Antibody edits against a Haladaptatus DUF3006 protein

This site on the DUF3006 domain-containing protein from Haladaptatus poses a mixed chemical problem. Hydrophobic side chains lie among acidic and basic ones across helices, strands and loops, so a binder must cover the oily patches while leaving polar groups with either water or a new partner. The binder here is an antibody Fv, made of heavy and light variable domains. All structures and binding effects are computed estimates, and none has been tested experimentally.

Target sequence: MTDENTSSPQTFTAVLDRFEEKQAVLLLESDGEIVDELVIQRNDIPESGRHQDAIFTVTIDGSTMVEIEYEPTETEERVDAAQEQFDRLARRPPDDTE

Starting antibody: VH: QVQLQESGPGLVKPSETLSLTCTVSGFLRLESLYHWVRQAPGKGLEWLGVISAFRRTIYNTPFTSRLTISVDTSKNQFSLKLSSVTAADTAVYYCARSIDYPLDHWGQGTLVTVSS VL: EIVLTQSPDFQSVTPKEKVTITCRASQSVGDFLHWYQQKPDQSPKLLIKHASLLASGIPSRFSGSGSGTDFTLTINSLEAEDAATYYCQQFDASPITFGQGTKLEIK

Folding the sequences together gives this model.
């Protein structure tokens, strides 16, 4: 007797959004948009990724996270993009004669 | 998802300091910049300045002597102080976030009136 | 400072018609030109980013075009809910500046 199955694990990009006591809230992304939240135990997050805006790849089977991997390169790339945004405003205003 | 909310006194006396706080749901994002924009009644939008999560700031030129923008990362807040206000500073004040350049999230705005 | 000049300042339009709003920059801003919609007593909402890219959740009747100094926001088949003030904004150089706004009313 088989009552369930047929779900395939899915992977998402996730961002560490916040800690709430002993839990961590990850925002799941698809195509650059947040599509869901995932709440897990703080200690389930890889130690190297227990910091603001850390980026992960998570694998979810049904409603359960079965794998999480910290993505240090993606984390750095996103921070660099914000710095580029700021530096455009900071460096060389093209003209302020108007 | 991401929400920004302005808070602070709605009435400020001339010559005093206007002080507002923006509370962000979740962490202040390292990939984002946080802005203050205001709108005088019946007028257009005026950019005041920006702060990064690393505490770097740029202020619009007319405000450089009066404006301070700061962050409190432990509270996921950033703040505005505008000193020596006059009636010309009466406006709706918005906090906003930019990621990849446009201001994609705005708070609902708070009216600040400068009046004797 | 980069000045953005919108045209027209005000327009009264019939539902289902096409509306065109222009924004001219005093110097080139590349494609760092964005459009916002602001309804009465509300905060601005992002419509178009980088001159021509539709923001998430924005109806396809909105479109943007242009680069450099001349930009256009187009609303095809205007809906009653589109009554609002529209602003262009540049993020090419400090200070960030906005156009003076274009108010649309529905007849």
């Amino acid at each position: 007797m088989t009552d369930e199955n047929t779900s395939s694990p899915q992977t998402f990009t996730a961002v560490l959004d916040r800690f709430e006591e002993k839990q961590a809230v990850l925002l799941l992304e698809s195509d650059g948009e947040i599509v869901d939240e995932l709440v897990i135990q703080r200690n389930d997050i890889p130690e190297s990724g227990r910091h603001q805006d850390a980026i992960f790849t998570v694998t979810i089977d049904g409603s359960t996270m079965v794998e999480i991997e910290y993505e240090p390169t993606e984390t750095e790339e996103r921070v660099d993009a914000a710095q580029e945004q700021f530096d455009r405003l900071a460096r060389r205003p093209p003209d302020d004669t108007e | 998802q991401v929400q920004l909310q302005e808070s602070g006194p709605g009435l400020v006396k001339p010559s005093e300091t206007l002080s507002l706080t923006c509370t962000v749901s979740g962490f202040l994002r390292l990939e984002s910049l946080y802005h203050w924009v205001r709108q005088a009644p019946g007028k257009g939008l005026e950019w005041l300045g920006v702060i990064s999560a690393f505490r770097r700031t740029i202020y619009n030129t007319p405000f450089t002597s009066r404006l301070t923008i700061s962050v409190d990362t432990s509270k996921n807040q950033f703040s505005l102080k505008l000193s020596s206000v006059t009636a010309a500073d009466t406006a709706v004040y918005y906090c906003a976030r930019s990621i990849d350049y446009p201001l994609d999230h705005w708070g609902q705005g708070t009216l600040v009136t400068v009046s004797s | 400072e980069i000045v953005l000049t919108q045209s027209p300042d005000f327009q009264s339009v019939t539902p289902k018609e096409k509306v065109t709003i222009t924004c001219r920059a005093s110097q080139s801003v590349g494609d760092f030109l964005h459009w916002y919609q602001q309804k009465p007593d509300q905060s601005p909402k992002l419509l178009i980013k980088h001159a021509s890219l539709l923001a998430s959740g924005i109806p396809s009747r909105f479109s943007g075009s242009g680069s450099g100094t001349d930009f256009t926001l187009t609303i095809n088949s205007l809906e009653a809910e589109d009554a609002a003030t529209y602003y262009c904004q540049q993020f090419d150089a400090s200070p960030i500046t906005f156009g003076q706004g274009t108010k649309l009313e529905i007849k």

Numbering is sequential along each chain and follows no antibody scheme. At the start, heavy CDR-H1 lies against target residues Leu16 to Phe19, Gln52, Asp53, Arg78 and Val79, while CDR-H2, CDR-H3 and the light chain gather around the target helix bearing Gln85, Phe86, Arg88 and Leu89. Each mutant is made from and compared with the best design so far, called the parent sequence.

Mutant 1. Heavy arginine 29 to lysine, together with heavy arginine 56 to tryptophan, reduces predicted binding. In the parent sequence, heavy Arg29 only grazes target Val15, Gln52 and Asp53, while heavy Arg56 in CDR-H2 rests on target Phe86 and forms a salt bridge with Asp87. The mutant cannot be placed reliably on the target, and neither edit can be singled out.

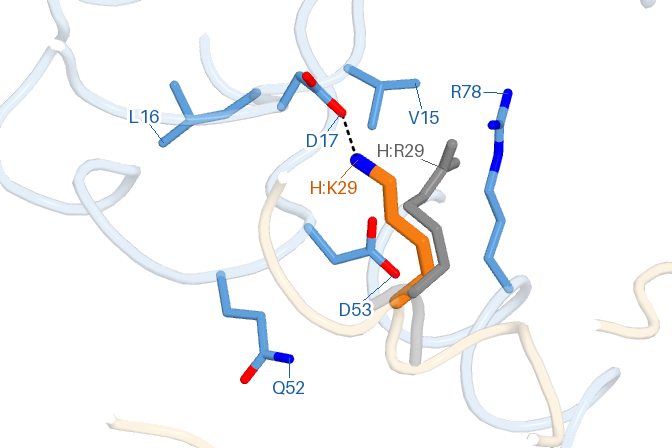
Heavy arginine 29 to lysine, with the old side chain gray, the new one orange, and target residues including Val15, Gln52 and Asp53 blue. Here and below, any dashes link polar atoms that lie close in one sampled model; the description keeps to bonds found in a majority of the models.

Mutant 2. Pairing heavy arginine 29 to lysine with light alanine 93 to lysine gives a poorer predicted binder. Light Ala93 in CDR-L3 originally just brushes target Leu89, and no dependable model shows where the lysines go. Suspicion falls on the edit shared with mutant 1, although it has not been made alone.

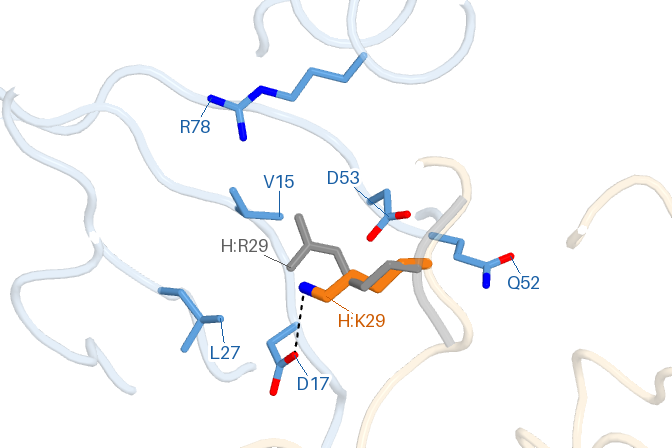
Heavy arginine 29 to lysine, shown with target Val15, Asp17, Gln52 and Asp53.

Mutant 3. With heavy arginine 56 to glutamate and light phenylalanine 32 to serine, predicted binding is essentially unchanged. Heavy Glu56 stays against target Phe86 and trades the Asp87 salt bridge for a hydrogen bond to Gln83. In CDR-L1, the small serine gives up most of the ring's contact with target Arg88. Both lost interactions appear dispensable, though new contacts, including heavy Arg29 against target Val15, may compensate.

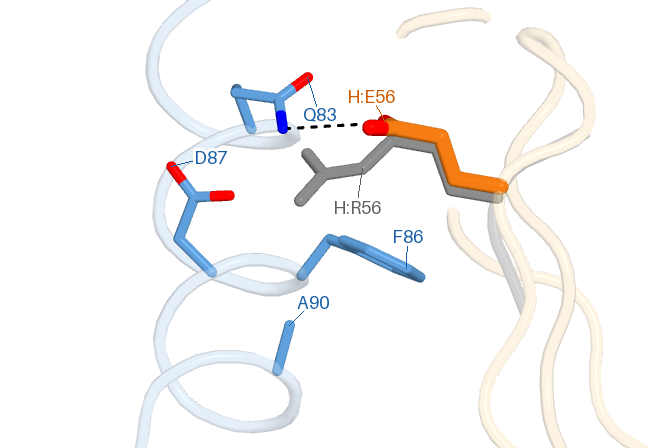
Heavy arginine 56 to glutamate beside target Gln83, Phe86 and Asp87.

Mutant 4. Heavy arginine 29 to glutamine plus heavy tyrosine 101 to phenylalanine ranks far lower. In the parent sequence, heavy Tyr101 of CDR-H3 lies against target Gln85 and Arg88 and makes a backbone hydrogen bond to Gln85. The edits remove a positive charge and a hydroxyl, but their effects cannot be separated, and the mutant's binding arrangement is uncertain.

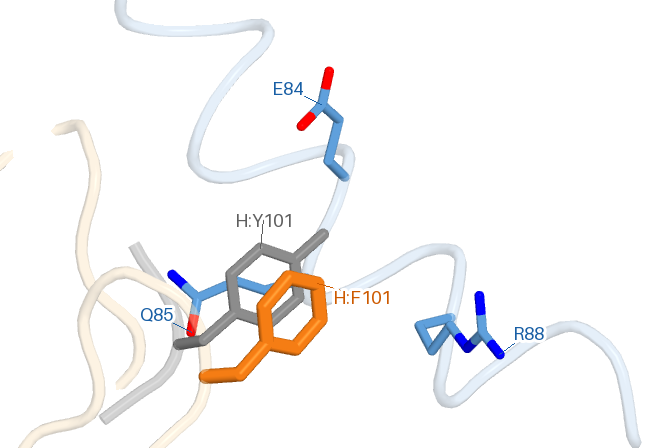
Heavy tyrosine 101 to phenylalanine with target Glu84, Gln85 and Arg88.

Mutant 5. Editing heavy serine 98 to tyrosine and heavy aspartate 100 to histidine leaves predicted affinity about the same. The serine's hydrogen bond to target Gln85 gives way to ring packing, while heavy Tyr101 and light Phe91 lose their contacts with that glutamine. Heavy His100 skims target Glu29, Gly32 and Arg78, where the aspartate skimmed Gln85. Gains and losses may roughly cancel.

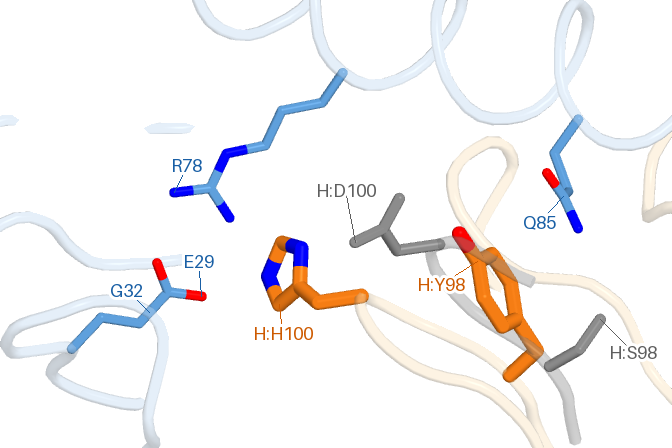
Heavy serine 98 to tyrosine and aspartate 100 to histidine, with target Glu29, Gly32, Arg78 and Gln85.

Mutant 6. Heavy leucine 28 to asparagine underperforms in silico. The leucine hydrogen-bonds to target Gln52 through its backbone, which asparagine could also do, so that contact does not explain the result. The side chain might help shape CDR-H1, but there is no trustworthy model of the mutant complex to check this.

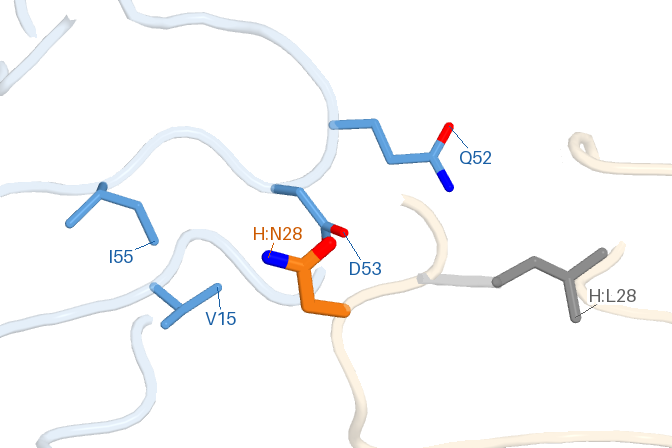
Heavy leucine 28 to asparagine, overlaid on the parent's pose near target Val15, Gln52, Asp53 and Ile55.

Mutant 7. Heavy isoleucine 99 to leucine ranks level with the parent sequence. Both isomers make only glancing contact with target Gln85, so a swap that preserves size and hydrophobicity probably has little to alter. Elsewhere, heavy Arg29 settles against target Val15 without evident benefit.

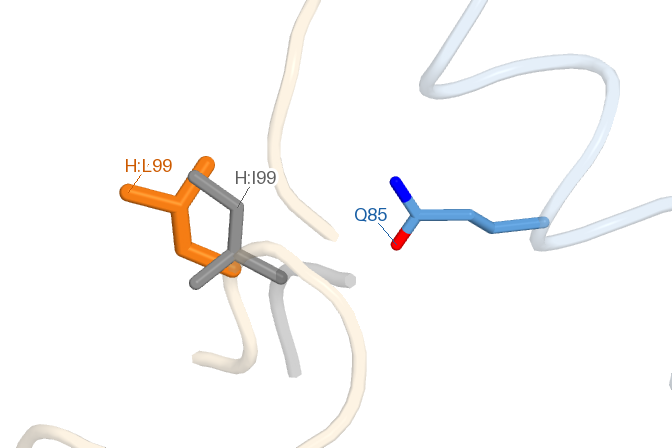
Heavy isoleucine 99 to leucine near target Gln85.

Mutant 8. After heavy phenylalanine 27 to leucine, predicted affinity is lower. The phenylalanine spans target Leu16, Asp17, Arg18, Phe19 and Gln52, and its backbone hydrogen-bonds to that of Asp17. Leucine loses Leu16, Phe19 and the hydrogen bond. The shorter, branched side chain seems less able to hold CDR-H1 against this strand.

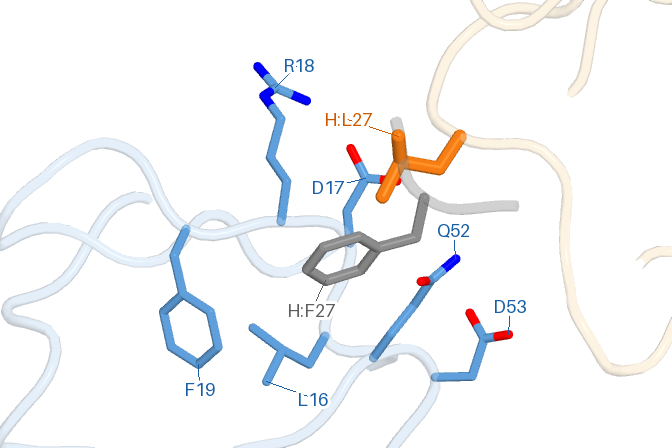
Heavy phenylalanine 27 to leucine beside target Leu16 to Phe19 and Gln52.

Mutant 9. Heavy leucine 30 to phenylalanine and heavy arginine 56 to glutamine together leave predicted binding much as it was. Heavy Phe30 keeps the leucine's contacts with target Gln52, Asp53 and Val79, including the backbone hydrogen bond to Asp53, so its extra bulk finds no new partner. Heavy Gln56 retains target Phe86 without the Asp87 salt bridge, again suggesting that this charge pair contributes little.

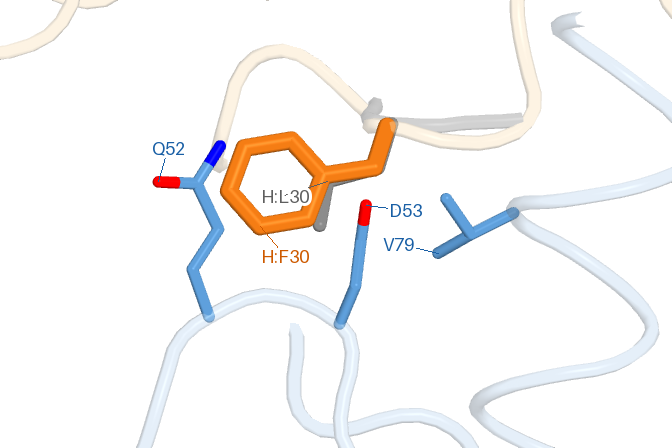
Heavy leucine 30 to phenylalanine with target Gln52, Asp53 and Val79.

Mutant 10. Light phenylalanine 32 to glutamate performs about as well as the parent sequence in silico. Glutamate could in principle pair with target Arg88, on which the ring rested, but it hardly reaches it. Heavy Tyr101 gains a hydrogen bond to that arginine, while it and heavy Ser98 lose theirs to target Gln85. Placing opposite charges nearby does not guarantee a salt bridge.

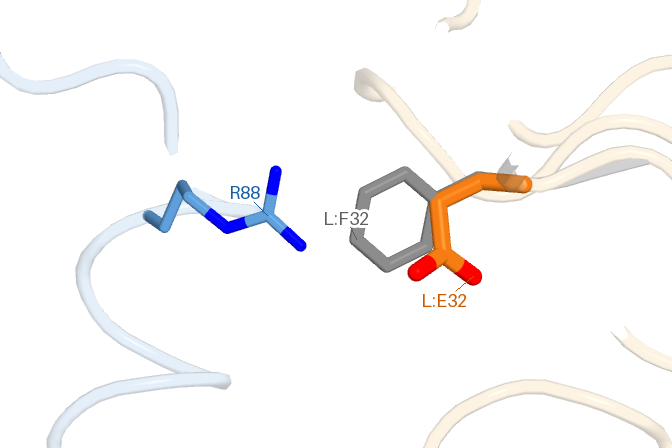
Light phenylalanine 32 to glutamate near target Arg88, with the parent overlaid on the mutant's pose.

Mutant 11. Combining heavy phenylalanine 27 to leucine with light glutamine 27 to isoleucine reduces predicted binding. Light Gln27 has only marginal contact with target Asp95, and the mutant's contacts cannot be assigned with confidence. The heavy edit ranks lower by itself in mutant 8, making it the likelier cause. The parent sequence is still the starting antibody.

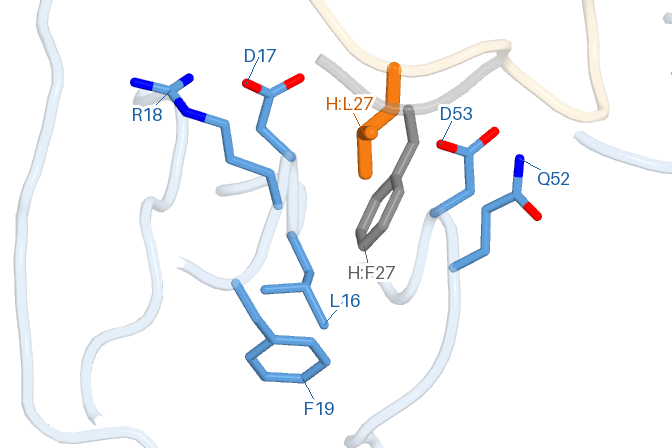
Heavy phenylalanine 27 to leucine, overlaid on the parent's pose beside target Leu16 to Phe19, Gln52 and Asp53.

Mutant 12. With heavy proline 102 to threonine and light aspartate 92 to asparagine, predicted binding is improved. Light Asn92 keeps the backbone hydrogen bond to target Arg88, replaces the salt bridge with a hydrogen bond, and adds a backbone bond to target Arg91. Heavy Thr102 brushes target Gln85, whereas proline had no stable contact, and heavy Ser98 gains a backbone bond to Gln85. Removing proline may let CDR-H3 adjust, but either edit could be responsible. Both enter the parent sequence.

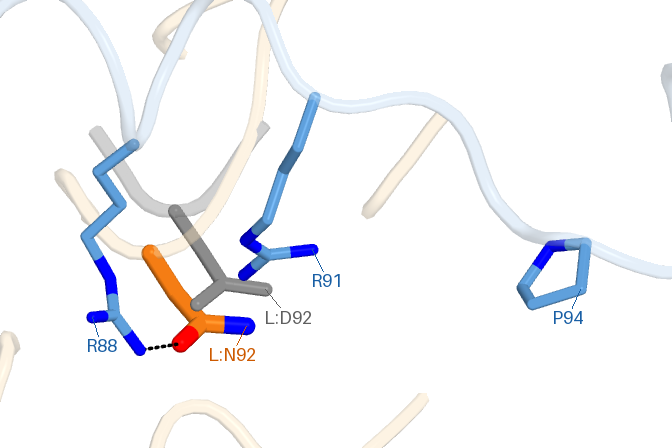
Light aspartate 92 to asparagine with target Arg88, Arg91 and Pro94.

Mutant 13. Heavy threonine 57 to asparagine plus light serine 94 to arginine makes no appreciable difference to predicted affinity. Heavy position 57 remains at the fringe of target Phe86, and light Arg94 lies against target Leu89 as the serine did. The added charge finds no salt-bridge partner, which may be why it brings no gain.

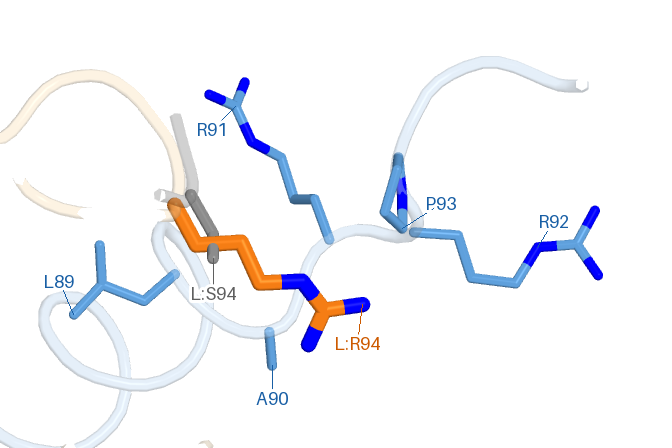
Light serine 94 to arginine alongside target Leu89 to Pro93.

Mutant 14. Heavy glutamate 31 to aspartate yields a better predicted binder. In the parent sequence, the glutamate forms a salt bridge with target Arg78 but also sits close to the negative charge of target Glu29. Aspartate, one methylene shorter, still rests against Arg78 while dropping both charge interactions. Relief of repulsion plausibly outweighs the lost bridge, and the edit is carried forward.

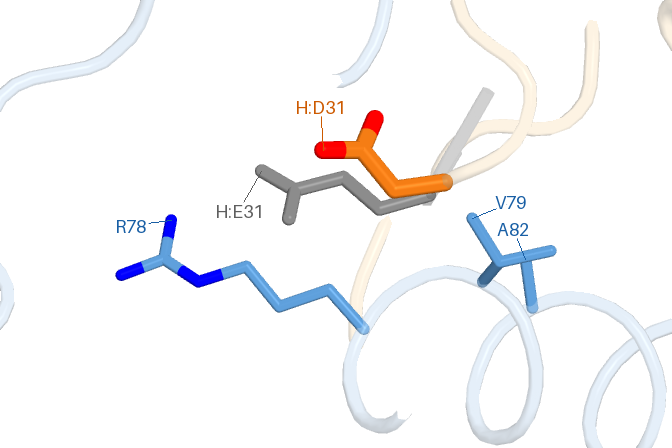
Heavy glutamate 31 to aspartate near target Arg78, Val79 and Ala82.

Mutant 15. Heavy arginine 29 to serine sharply reduces predicted binding. In the current parent sequence, the arginine hydrogen-bonds to the backbones of target Leu16 and Gln52, whereas serine scarcely reaches Asp53. The losses spread: heavy Phe27 lets go of target Phe19 and its backbone bond to Asp17, and heavy Val50 leaves target Phe86. Arginine's long reach and branched hydrogen-bonding tip probably anchor the loop, which would also fit mutants 1, 2 and 4.

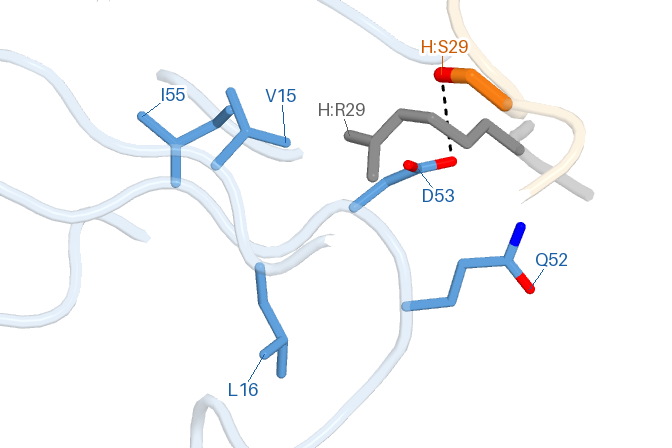
Heavy arginine 29 to serine with target Val15, Leu16, Gln52 and Asp53.

Mutant 16. Heavy phenylalanine 27 to arginine ranks about even with the parent sequence. Arginine gives up most of the ring's broad contact, but lies against target Asp17 and hydrogen-bonds to its backbone. Elsewhere, heavy Asp31 gains a salt bridge with target Arg78, and light Ser56 loses a hydrogen bond to target Glu33. A bond to the Asp17 backbone may be what separates arginine and phenylalanine from leucine, although leucine was tried in an earlier parent.

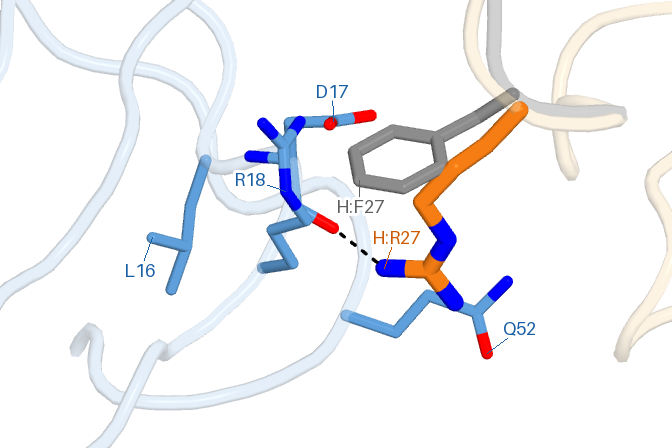
Heavy phenylalanine 27 to arginine near target Leu16, Asp17, Arg18 and Gln52, with the parent overlaid on the mutant's pose.

Mutant 17. Heavy serine 98 to tyrosine, now on its own, underperforms in silico. Ring packing replaces the serine's hydrogen bonds to target Gln85. Heavy Leu33 and light Phe91 lose that glutamine and heavy Val50 loses target Phe86, though light Ser94 gains a bond to the target Leu89 backbone. The ring seems to crowd its neighbours. It may be tolerated in mutant 5 because heavy His100 compensates, or because that parent lacks the serine's backbone bond and has less to lose.

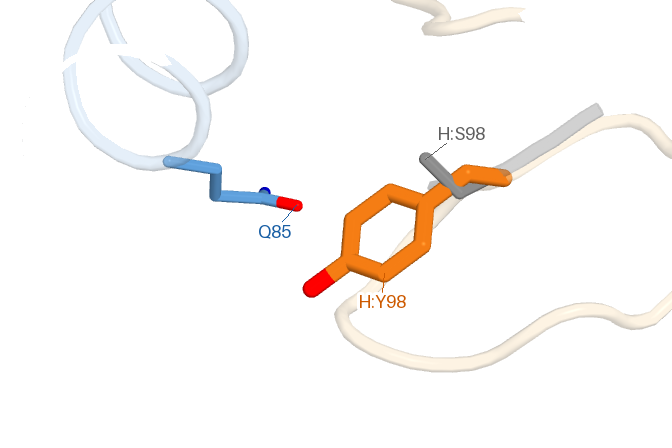
Heavy serine 98 to tyrosine beside target Gln85.

Mutant 18. Heavy leucine 30 to alanine with heavy isoleucine 99 to arginine outperforms the parent sequence in silico. Alanine stops packing against target Asp53 but keeps the backbone bond to it and the contact with Val79, while heavy Arg29 gains a hydrogen bond to the Asp53 backbone. Heavy Arg99 exchanges isoleucine's faint contact with target Gln85 for a place near target Arg78, a like charge that does not explain a gain. A smaller heavy residue 30 may let CDR-H1 seat better, but neither edit is isolated. Both are kept.

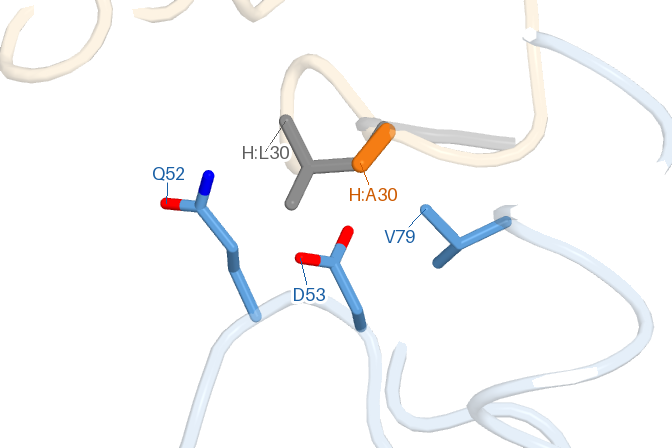
Heavy leucine 30 to alanine with target Gln52, Asp53 and Val79.

Mutant 18 is the best design overall, carrying heavy Ala30, Asp31, Arg99 and Thr102 and light Asn92. It ranks far higher than the starting antibody, and its interface is predicted with moderate confidence.

Final antibody: VH: QVQLQESGPGLVKPSETLSLTCTVSGFLRADSLYHWVRQAPGKGLEWLGVISAFRRTIYNTPFTSRLTISVDTSKNQFSLKLSSVTAADTAVYYCARSRDYTLDHWGQGTLVTVSS VL: EIVLTQSPDFQSVTPKEKVTITCRASQSVGDFLHWYQQKPDQSPKLLIKHASLLASGIPSRFSGSGSGTDFTLTINSLEAEDAATYYCQQFNASPITFGQGTKLEIK

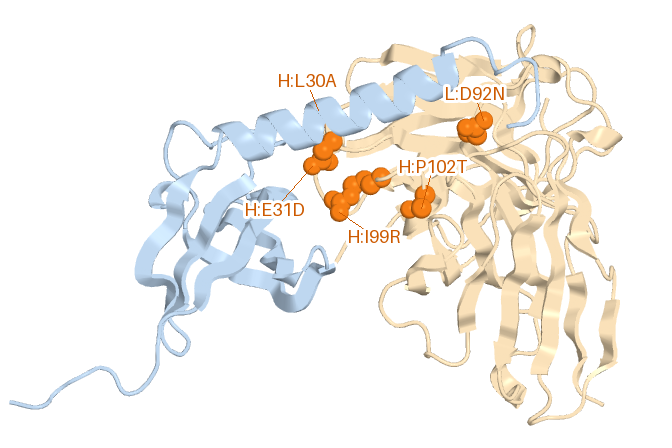
The whole final complex, with the target pale blue, the antibody pale orange, and side chains that differ from the start as orange spheres.

The predictions favor a binder that fastens CDR-H1 to the target's backbone. Arginine is preferred at heavy 29, where it bonds to target Leu16, Gln52 and Asp53, and every mutant replacing it ranks lower. Heavy 27 suits phenylalanine or arginine, both of which bond to target Asp17, and heavy 28 fares better as leucine than as asparagine. Alanine suffices at heavy 30, at least alongside heavy Arg99. Heavy 31 favors the short aspartate, which touches target Arg78 while staying clear of Glu29.

Along the helix, the favored design covers target Phe86 and Leu89 with hydrophobic side chains from heavy Leu33, Val50 and Ile58 and light Phe91 and Ile96, although none of these is varied here. Small, polar heavy Ser98 and aromatic heavy Tyr101 engage target Gln85. Neutral light Asn92 hydrogen-bonds to target Arg88 and is favored in combination with heavy Thr102. Heavy 56 and light 32 and 94 appear more permissive.

The models argue against replacing heavy Arg29, placing leucine at heavy 27, adding bulk at heavy 98 alone, or bringing an acid close to target Glu29. Despite the many charges on this surface, they seem to reward backbone hydrogen bonds and an uncrowded fit more consistently than salt bridges.